Target, a carrier domain-containing protein from Candidatus Gottesmanbacteria: MNNLGSIKNIISEQFGVSDNIIEPDAKLASDLNLTQLEIIDILTILSRKLKFALPDNIDIESIKSVSDIQNLIEENSEDL

Starting nanobody, numbered sequentially along the chain: EVQLVESGGGLVQAGGSLRLSCVASGIDSEIFAVAWYRQPPGNERDWVATIFGGSTPEADSVKGRFTVSRDNAKNTLYLQMNSLEPEDTATYYCWDALNEIWGQGTLVTVSS

Modelled complex:
């Protein structure tokens, strides 16, 4: 359950979003002002950094909140 | 060790069609997160469309006219461009987000 820190670091460092508002219930588009392209960038960076595989059939429209990213990481990580 | 090579650009009349190819070499896995960008003369590089897993998001400016597809057996990403307009004139690049590699670009010129 420590992936929130990594998620916050990537979003704040790459896209200039304040750490304070990056919380599990935050909506990536409406609350954090991230575009679909930016969300894709976040997911690809996290996949490399945390060494988990993105699902082949991932639907970017289903990734709407920070908690969705957390769940994606947890569901596709073997350990760590 | 990953390289992206775009091809298929050229001169086309407005209303015409063109298909660009982006061949990825040195990849251990299938094409997963690769995007098309374009840079009009004298302007910034703009996002066009992306393959991301099962999703193919597109910029509003090309929605309904451009289609992204991939052929993993050939490690190739395609951009099918229909109903071309002079405003589509640009150098088109592919970008692999996982490897952070740009291709060298292929020029598309749309004449009226």
């Amino acid at each position: 359950m420590n992936n929130l820190g990594s998620i916050k670091n990537i979003i704040s460092e790459q896209f200039g979003v304040s750490d304070n508002i990056i919380e599990p219930d935050a909506k990536l588009a409406s609350d954090l002002n991230l575009t679909q392209l930016e969300i894709i960038d976040i997911l690809t960076i996290l996949s490399r950094k945390l060494k988990f595989a993105l699902p082949d059939n991932i639907d970017i429209e289903s990734i709407k909140s920070v908690s969705d990213i957390q769940n994606l990481i947890e569901e596709n990580s073997e350990d760590l | 060790e990953v390289q992206l090579v775009e091809s298929g650009g050229g001169l086309v009349q407005a209303g015409g069609s063109l298909r660009l190819s982006c061949v990825a070499s040195g990849i251990d896995s299938e094409i997963f997160a690769v995007a098309w960008y374009r840079q009009p003369p004298g302007n910034e590089r703009d996002w066009v469309a992306t393959i991301f897993g099962g999703s193919t998001p597109e910029a509003d400016s090309v929605k309904g006219r451009f289609t992204v597809s991939r052929d993993n057996a050939k490690n190739t990403l395609y951009l099918q461009m229909n109903s071309l307009e002079p405003e589509d004139t640009a150098t088109y690049y592919c970008w692999d987000a996982l490897n952070e590699i740009w291709g060298q670009g292929t020029l598309v010129t749309v004449s009226s």

All structures and effects on binding here are computed predictions, not measurements.

## Mutant 1: S55→L

S55→L lowers predicted affinity relative to the parent, the best design so far, which here is the starting nanobody. In CDR2, S55 rests against target I60 and hydrogen-bonds to its backbone. Leucine has no hydroxyl for that bond, a plausible cause, though the mutant cannot be placed reliably on the target.

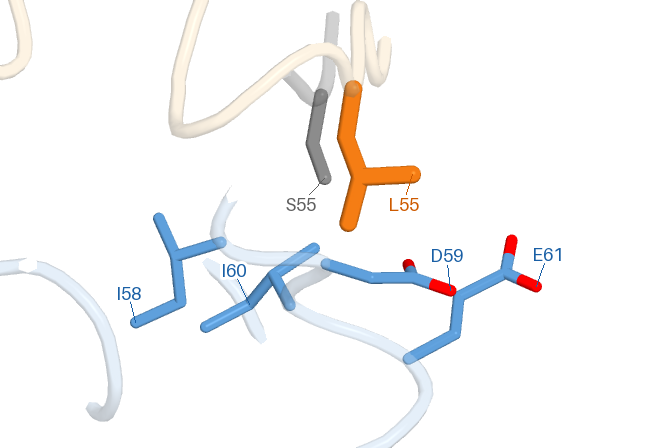
S55→L overlaid on the parent's pose near target D59 and I60, with the old side chain gray, the new one orange and target residues blue. Here and below, any dashes link polar atoms that lie close in one sampled model; only those that persist from model to model count as bonds in the text.

## Mutant 2: F52→Q + S55→N

F52→Q + S55→N is predicted to give a worse binder. In CDR2, F52 covers a mostly hydrophobic patch of target I40, L43, T44, L54, I58 and I60. Glutamine probably suits that surface poorly, but the mutant's structure is uncertain and either edit could be responsible.

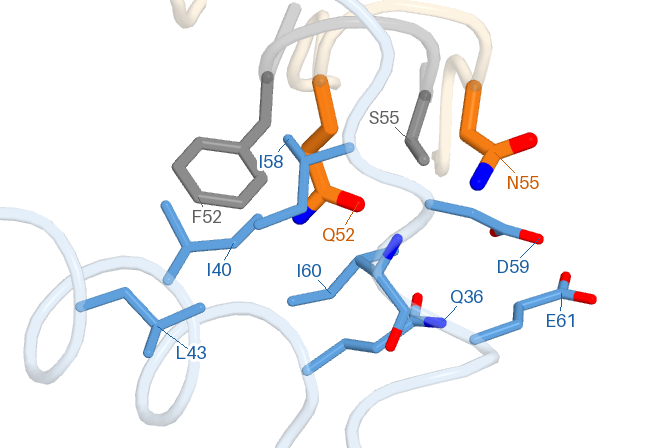
F52→Q + S55→N overlaid on the parent's pose, near target I40, L43, I58 and I60.

## Mutant 3: P57→Q

P57→Q weakens modelled binding. This CDR2 proline only grazes target Q36 and I40, and no dependable structure emerges with glutamine. Such faint contacts do not explain the loss.

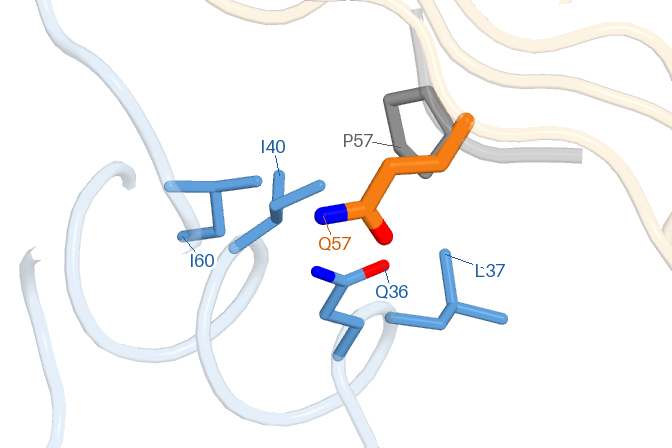
P57→Q overlaid on the parent's pose, near target Q36, L37 and I40.

## Mutant 4: F32→Y + F52→L

For F32→Y + F52→L, the computed outcome is a loss of target engagement. In CDR1, F32 lies against target loop residues L54, P55, D56 and I58. One edit adds a hydroxyl there, while the other takes the ring off the hydrophobic patch. The new contacts are unresolved, and the two effects cannot be separated.

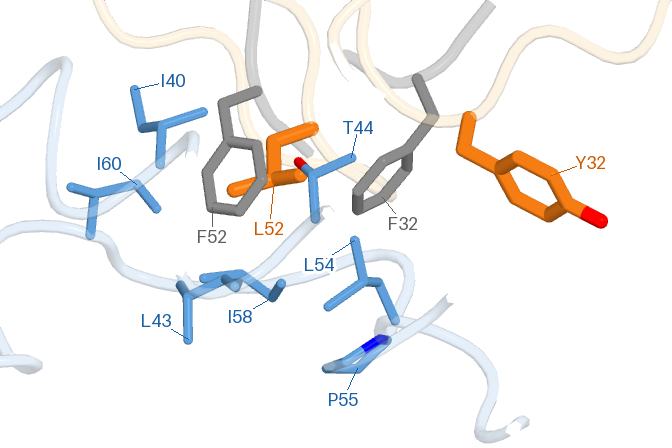
F32→Y + F52→L near target I40, L54, P55 and I58.

## Mutant 5: L98→D + E100→M

L98→D + E100→M is expected to be detrimental to binding. In CDR3, L98 sits against target T44 and E100 forms a salt bridge with target R48. Losing either the nonpolar contact or that charge pair could matter, but the mutant has no trustworthy pose to check.

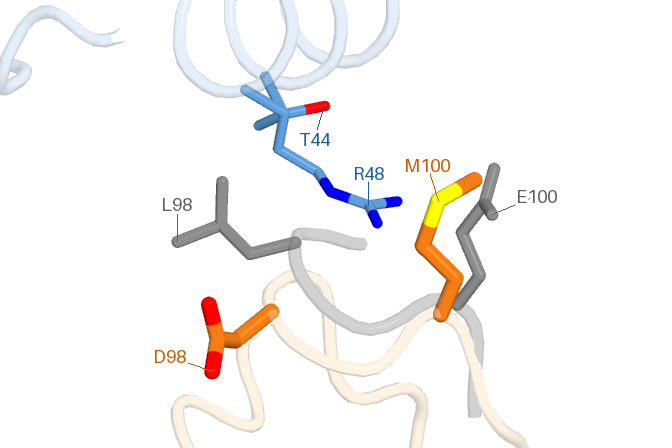
L98→D + E100→M overlaid on the parent's pose, near target T44 and R48.

## Mutant 6: G54→K + A97→Y

G54→K + A97→Y makes the predicted interaction stronger, and both edits carry forward. In CDR2, K54 keeps glycine's backbone-to-backbone hydrogen bond with target I58 and adds packing against target N57, I58 and D59. Binder S55 gains a hydrogen bond to that aspartate.

In CDR3, Y97 retains alanine's contact with target T44, reaches target I40, and hydrogen-bonds through its own backbone to target R48. Both larger side chains plausibly help by covering more surface, so neither gets sole credit.

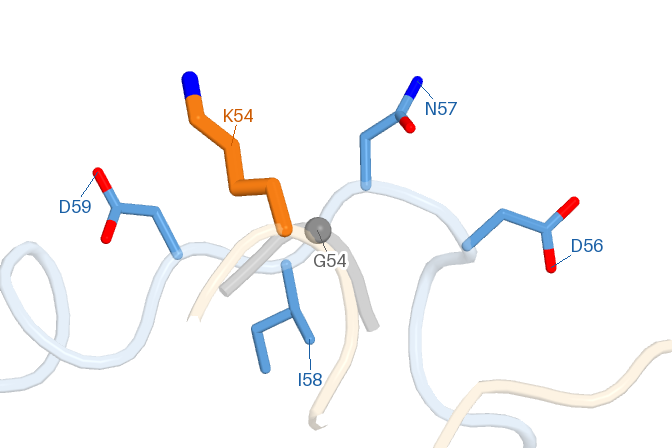
G54→K near target N57, I58 and D59.

## Mutant 7: A33→K + L98→V

A33→K + L98→V brings a steep decline in predicted affinity from the new parent. A33, in CDR1, just brushes target T44, which binder L98 also contacts. A long, charged lysine may fit badly there, or the shorter valine may lose packing. The modelled complex is too uncertain to tell.

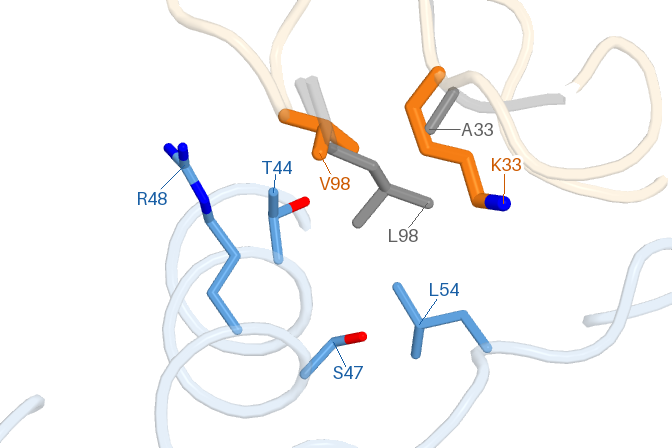
A33→K + L98→V near target T44, S47, R48 and L54.

## Mutant 8: A33→H

A33→H is modelled as roughly neutral for binding and is not kept. Histidine trades the faint contact with target T44 for packing against target D56, which binder I31 now meets too. Binder E30 no longer holds its like charge near that aspartate, but F32 loses target L54 and F52 loses target L43. The gains and losses may cancel.

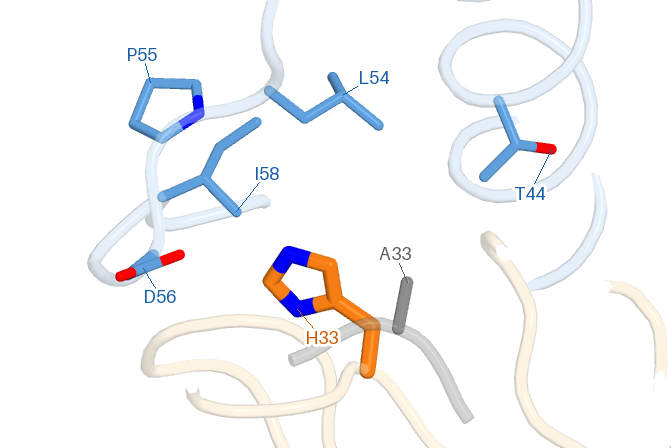
A33→H near target T44, L54 and D56.

## Mutant 9: F32→V

F32→V strengthens predicted binding and joins the parent. By this stage the phenylalanine packs only against target L54. Valine meets target D56 instead, and binder framework residue R70 gains a hydrogen bond to that residue's backbone. The smaller side chain may let the target loop settle more favorably against the nanobody.

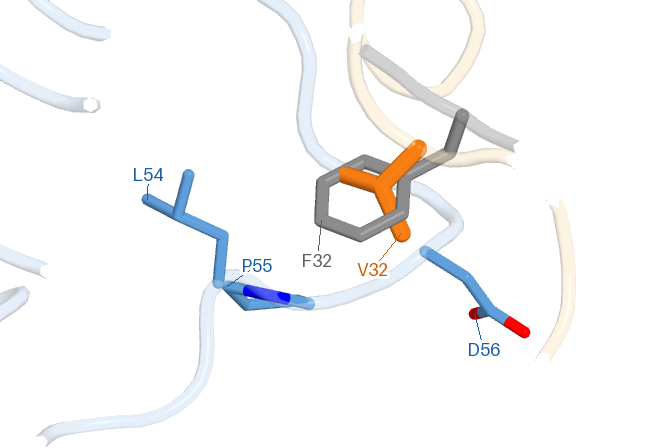
F32→V near target L54, P55 and D56.

## Mutant 10: L98→N

L98→N results in a predicted loss of engagement. Leucine's packing against target T44 disappears, and asparagine merely skims target R48. This single edit suggests that a nonpolar side chain here makes a useful contact with the target helix.

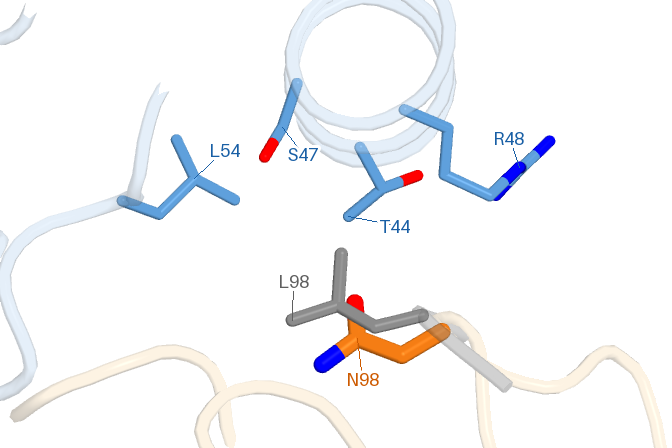
L98→N near target T44, S47 and R48.

## Mutant 11: F52→L

F52→L on its own is expected to harm binding. Leucine still reaches target I40 and I58 but loses L43, L54 and I60, and a new contact between binder T50 and target I40 does not compensate. Hydrophobicity alone seems insufficient without the breadth of the ring.

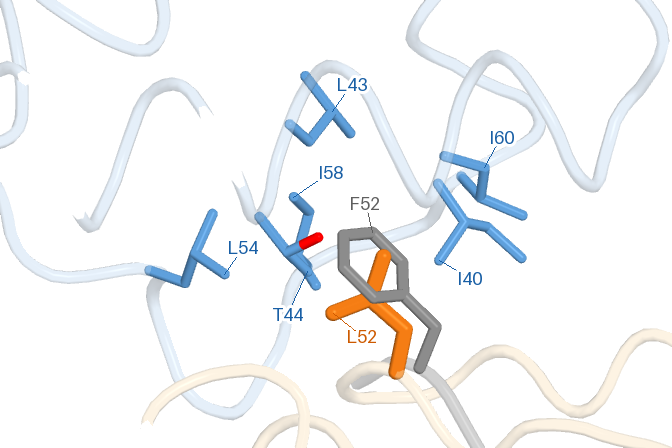
F52→L near target I40, L43, L54, I58 and I60.

## Mutant 12: S55→T

S55→T leaves the computed interaction about as strong as before, and the parent keeps serine. Threonine preserves both the packing against target I60 and the hydrogen bond to its backbone, while losing the bond to target D59. The D59 bond therefore looks dispensable, at least with threonine here.

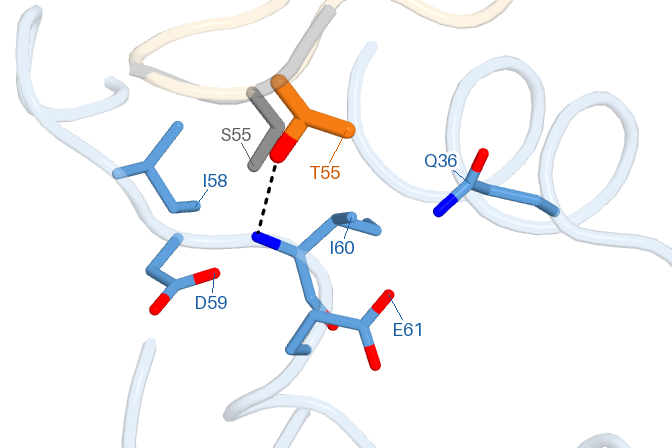
S55→T near target D59 and I60.

## Mutant 13: G53→A

G53→A reduces predicted affinity. This CDR2 glycine makes only glancing contact with target D56, N57 and I58, whereas alanine presses against D56 and I58. Binder K54 then loses its backbone bond to target I58 and its contact with target D59, and S55 loses its bond to the target I60 backbone. One methyl group apparently pushes the two loops out of alignment.

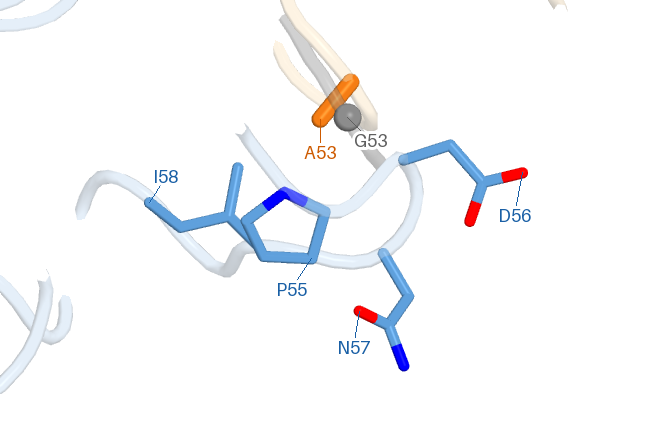
G53→A near target D56, N57 and I58.

## Mutant 14: F52→Y

F52→Y yields a poorer binder in the prediction. Tyrosine keeps most of the ring's contacts, adds target P55 and hydrogen-bonds to its backbone, while binder L98 picks up target L54. However, the contact with target L43 goes, as does the bond from binder R70 to target D56. Accommodating the hydroxyl may cost more than its new bond returns.

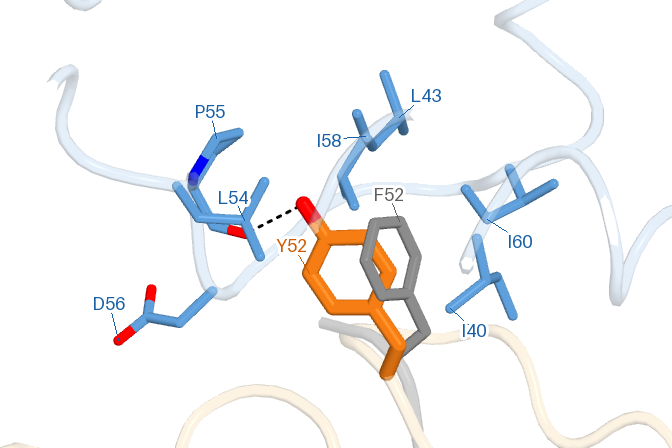
F52→Y near target L43, L54, P55 and D56.

## Mutant 15: G53→K + S55→G

G53→K + S55→G greatly weakens modelled binding, leaving no credible arrangement of the complex. Lysine adds bulk where even alanine is unfavorable, and glycine removes the hydroxyl that bonds to target D59 and I60. Either or both could disrupt the pairing of CDR2 with the target loop.

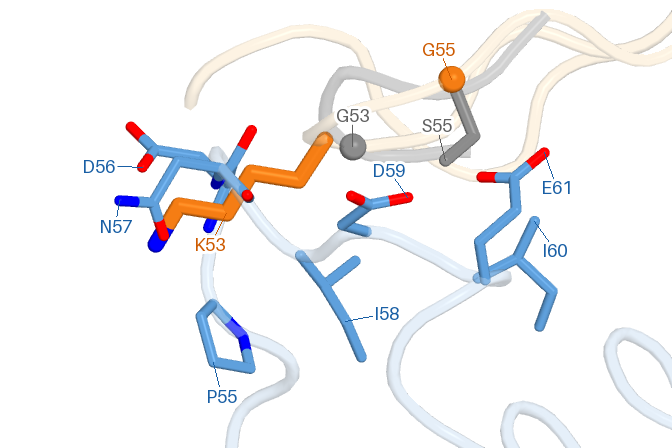
G53→K + S55→G overlaid on the parent's pose, near target D56, I58, D59 and I60.

## Mutant 16: S55→M + Y97→L

The predicted outcome of S55→M + Y97→L is a large loss of engagement. Methionine still touches target I60 but makes neither of serine's hydrogen bonds. Leucine retains target T44 while giving up target I40 and the bond to target R48. Both sites lose interactions, so the blame cannot be assigned to one.

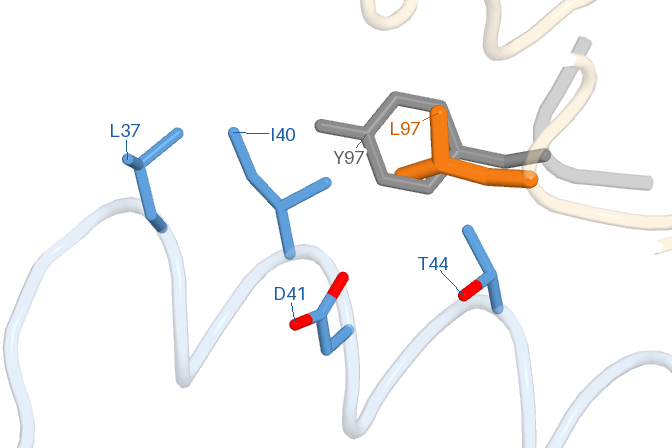
Y97→L near target L37, I40, D41 and T44.

## Mutant 17: F52→T

F52→T is expected to be highly detrimental to binding. The mutant's contacts cannot be established, but a short, polar threonine presumably cannot span target I40, L43, L54, I58 and I60 as the ring does.

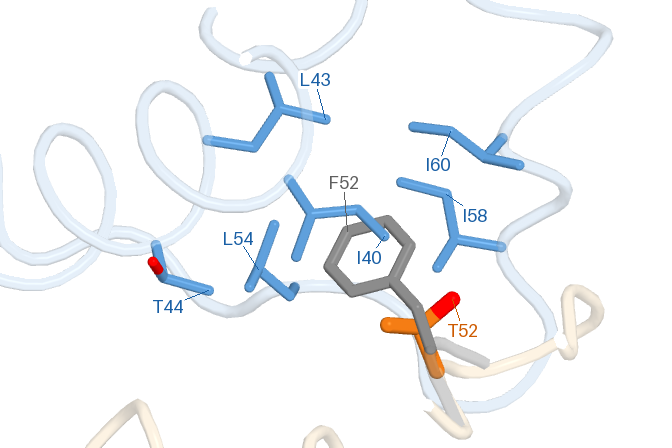
F52→T overlaid on the parent's pose, near target I40, L43, L54, I58 and I60.

## Mutant 18: P57→L

P57→L makes the modelled interaction stronger and is carried forward. Where proline hardly reaches target Q36 and I40, leucine nestles against both and against target L37. Since glutamine here fares worse in an earlier parent, the gain probably reflects nonpolar coverage of the helix more than the removal of proline.

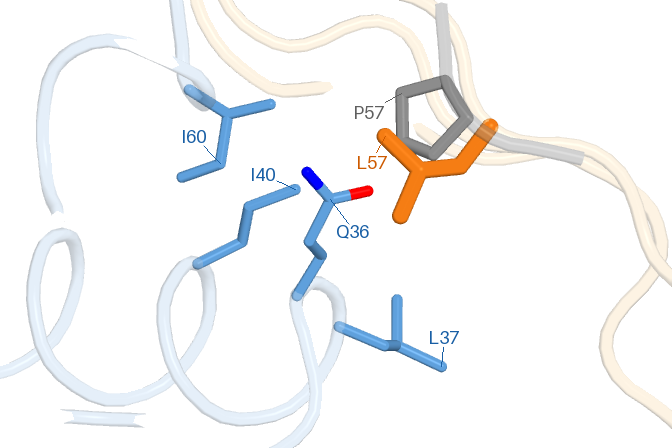
P57→L near target Q36, L37 and I40.

## Mutant 19: F52→P

F52→P causes a sharp drop in predicted affinity, with no convincing bound structure. Proline removes the aromatic ring from the target's hydrophobic patch and may also distort the CDR2 backbone.

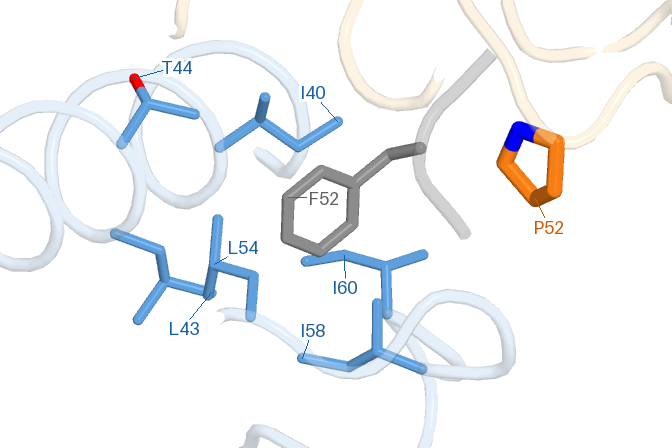
F52→P overlaid on the parent's pose, near target I40, L43, L54, I58 and I60.

## The resulting design and the target's preferences

The best design overall is mutant 18, carrying F32→V + G54→K + P57→L + A97→Y. It is predicted to bind far better than the starting nanobody, with a confidently modelled interface.

Final sequence: EVQLVESGGGLVQAGGSLRLSCVASGIDSEIVAVAWYRQPPGNERDWVATIFGKSTLEADSVKGRFTVSRDNAKNTLYLQMNSLEPEDTATYYCWDYLNEIWGQGTLVTVSS

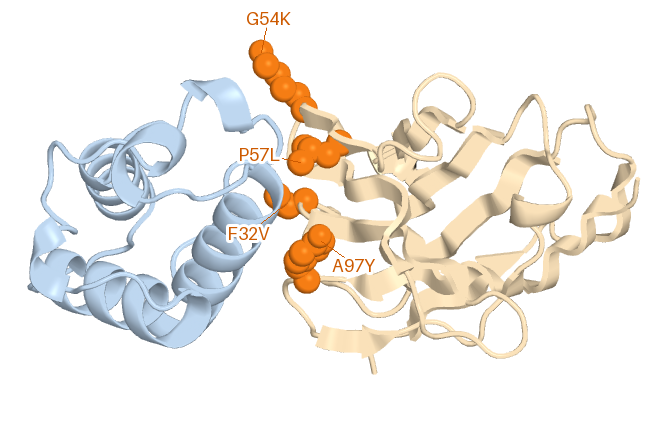
The whole final complex, with the target pale blue, the binder pale orange and side chains that differ from the start as orange spheres.

The predictions favor an interface built around CDR2. Keep phenylalanine at binder position 52 to span the hydrophobic patch, and glycine at 53 so that the backbone at 54 can pair with target I58. Position 55 suits a small hydroxyl side chain, serine or threonine, that bonds to the target I60 backbone. Position 57 suits a nonpolar leucine against the helix.

Around this core, the predictions prefer valine to phenylalanine at binder position 32, and leucine to asparagine at 98. Binder K54 and Y97 are favored as a pair. Binder W47 against target L37, R70 bonded to target D56 and E100 paired with target R48 also contribute contacts, though none is tested alone.

Avoid shrinking the binder's F52 or making it polar, adding bulk at 53, or removing the hydroxyl at 55. An added contact can come with weaker predicted binding when existing hydrogen bonds to the target loop's backbone are lost.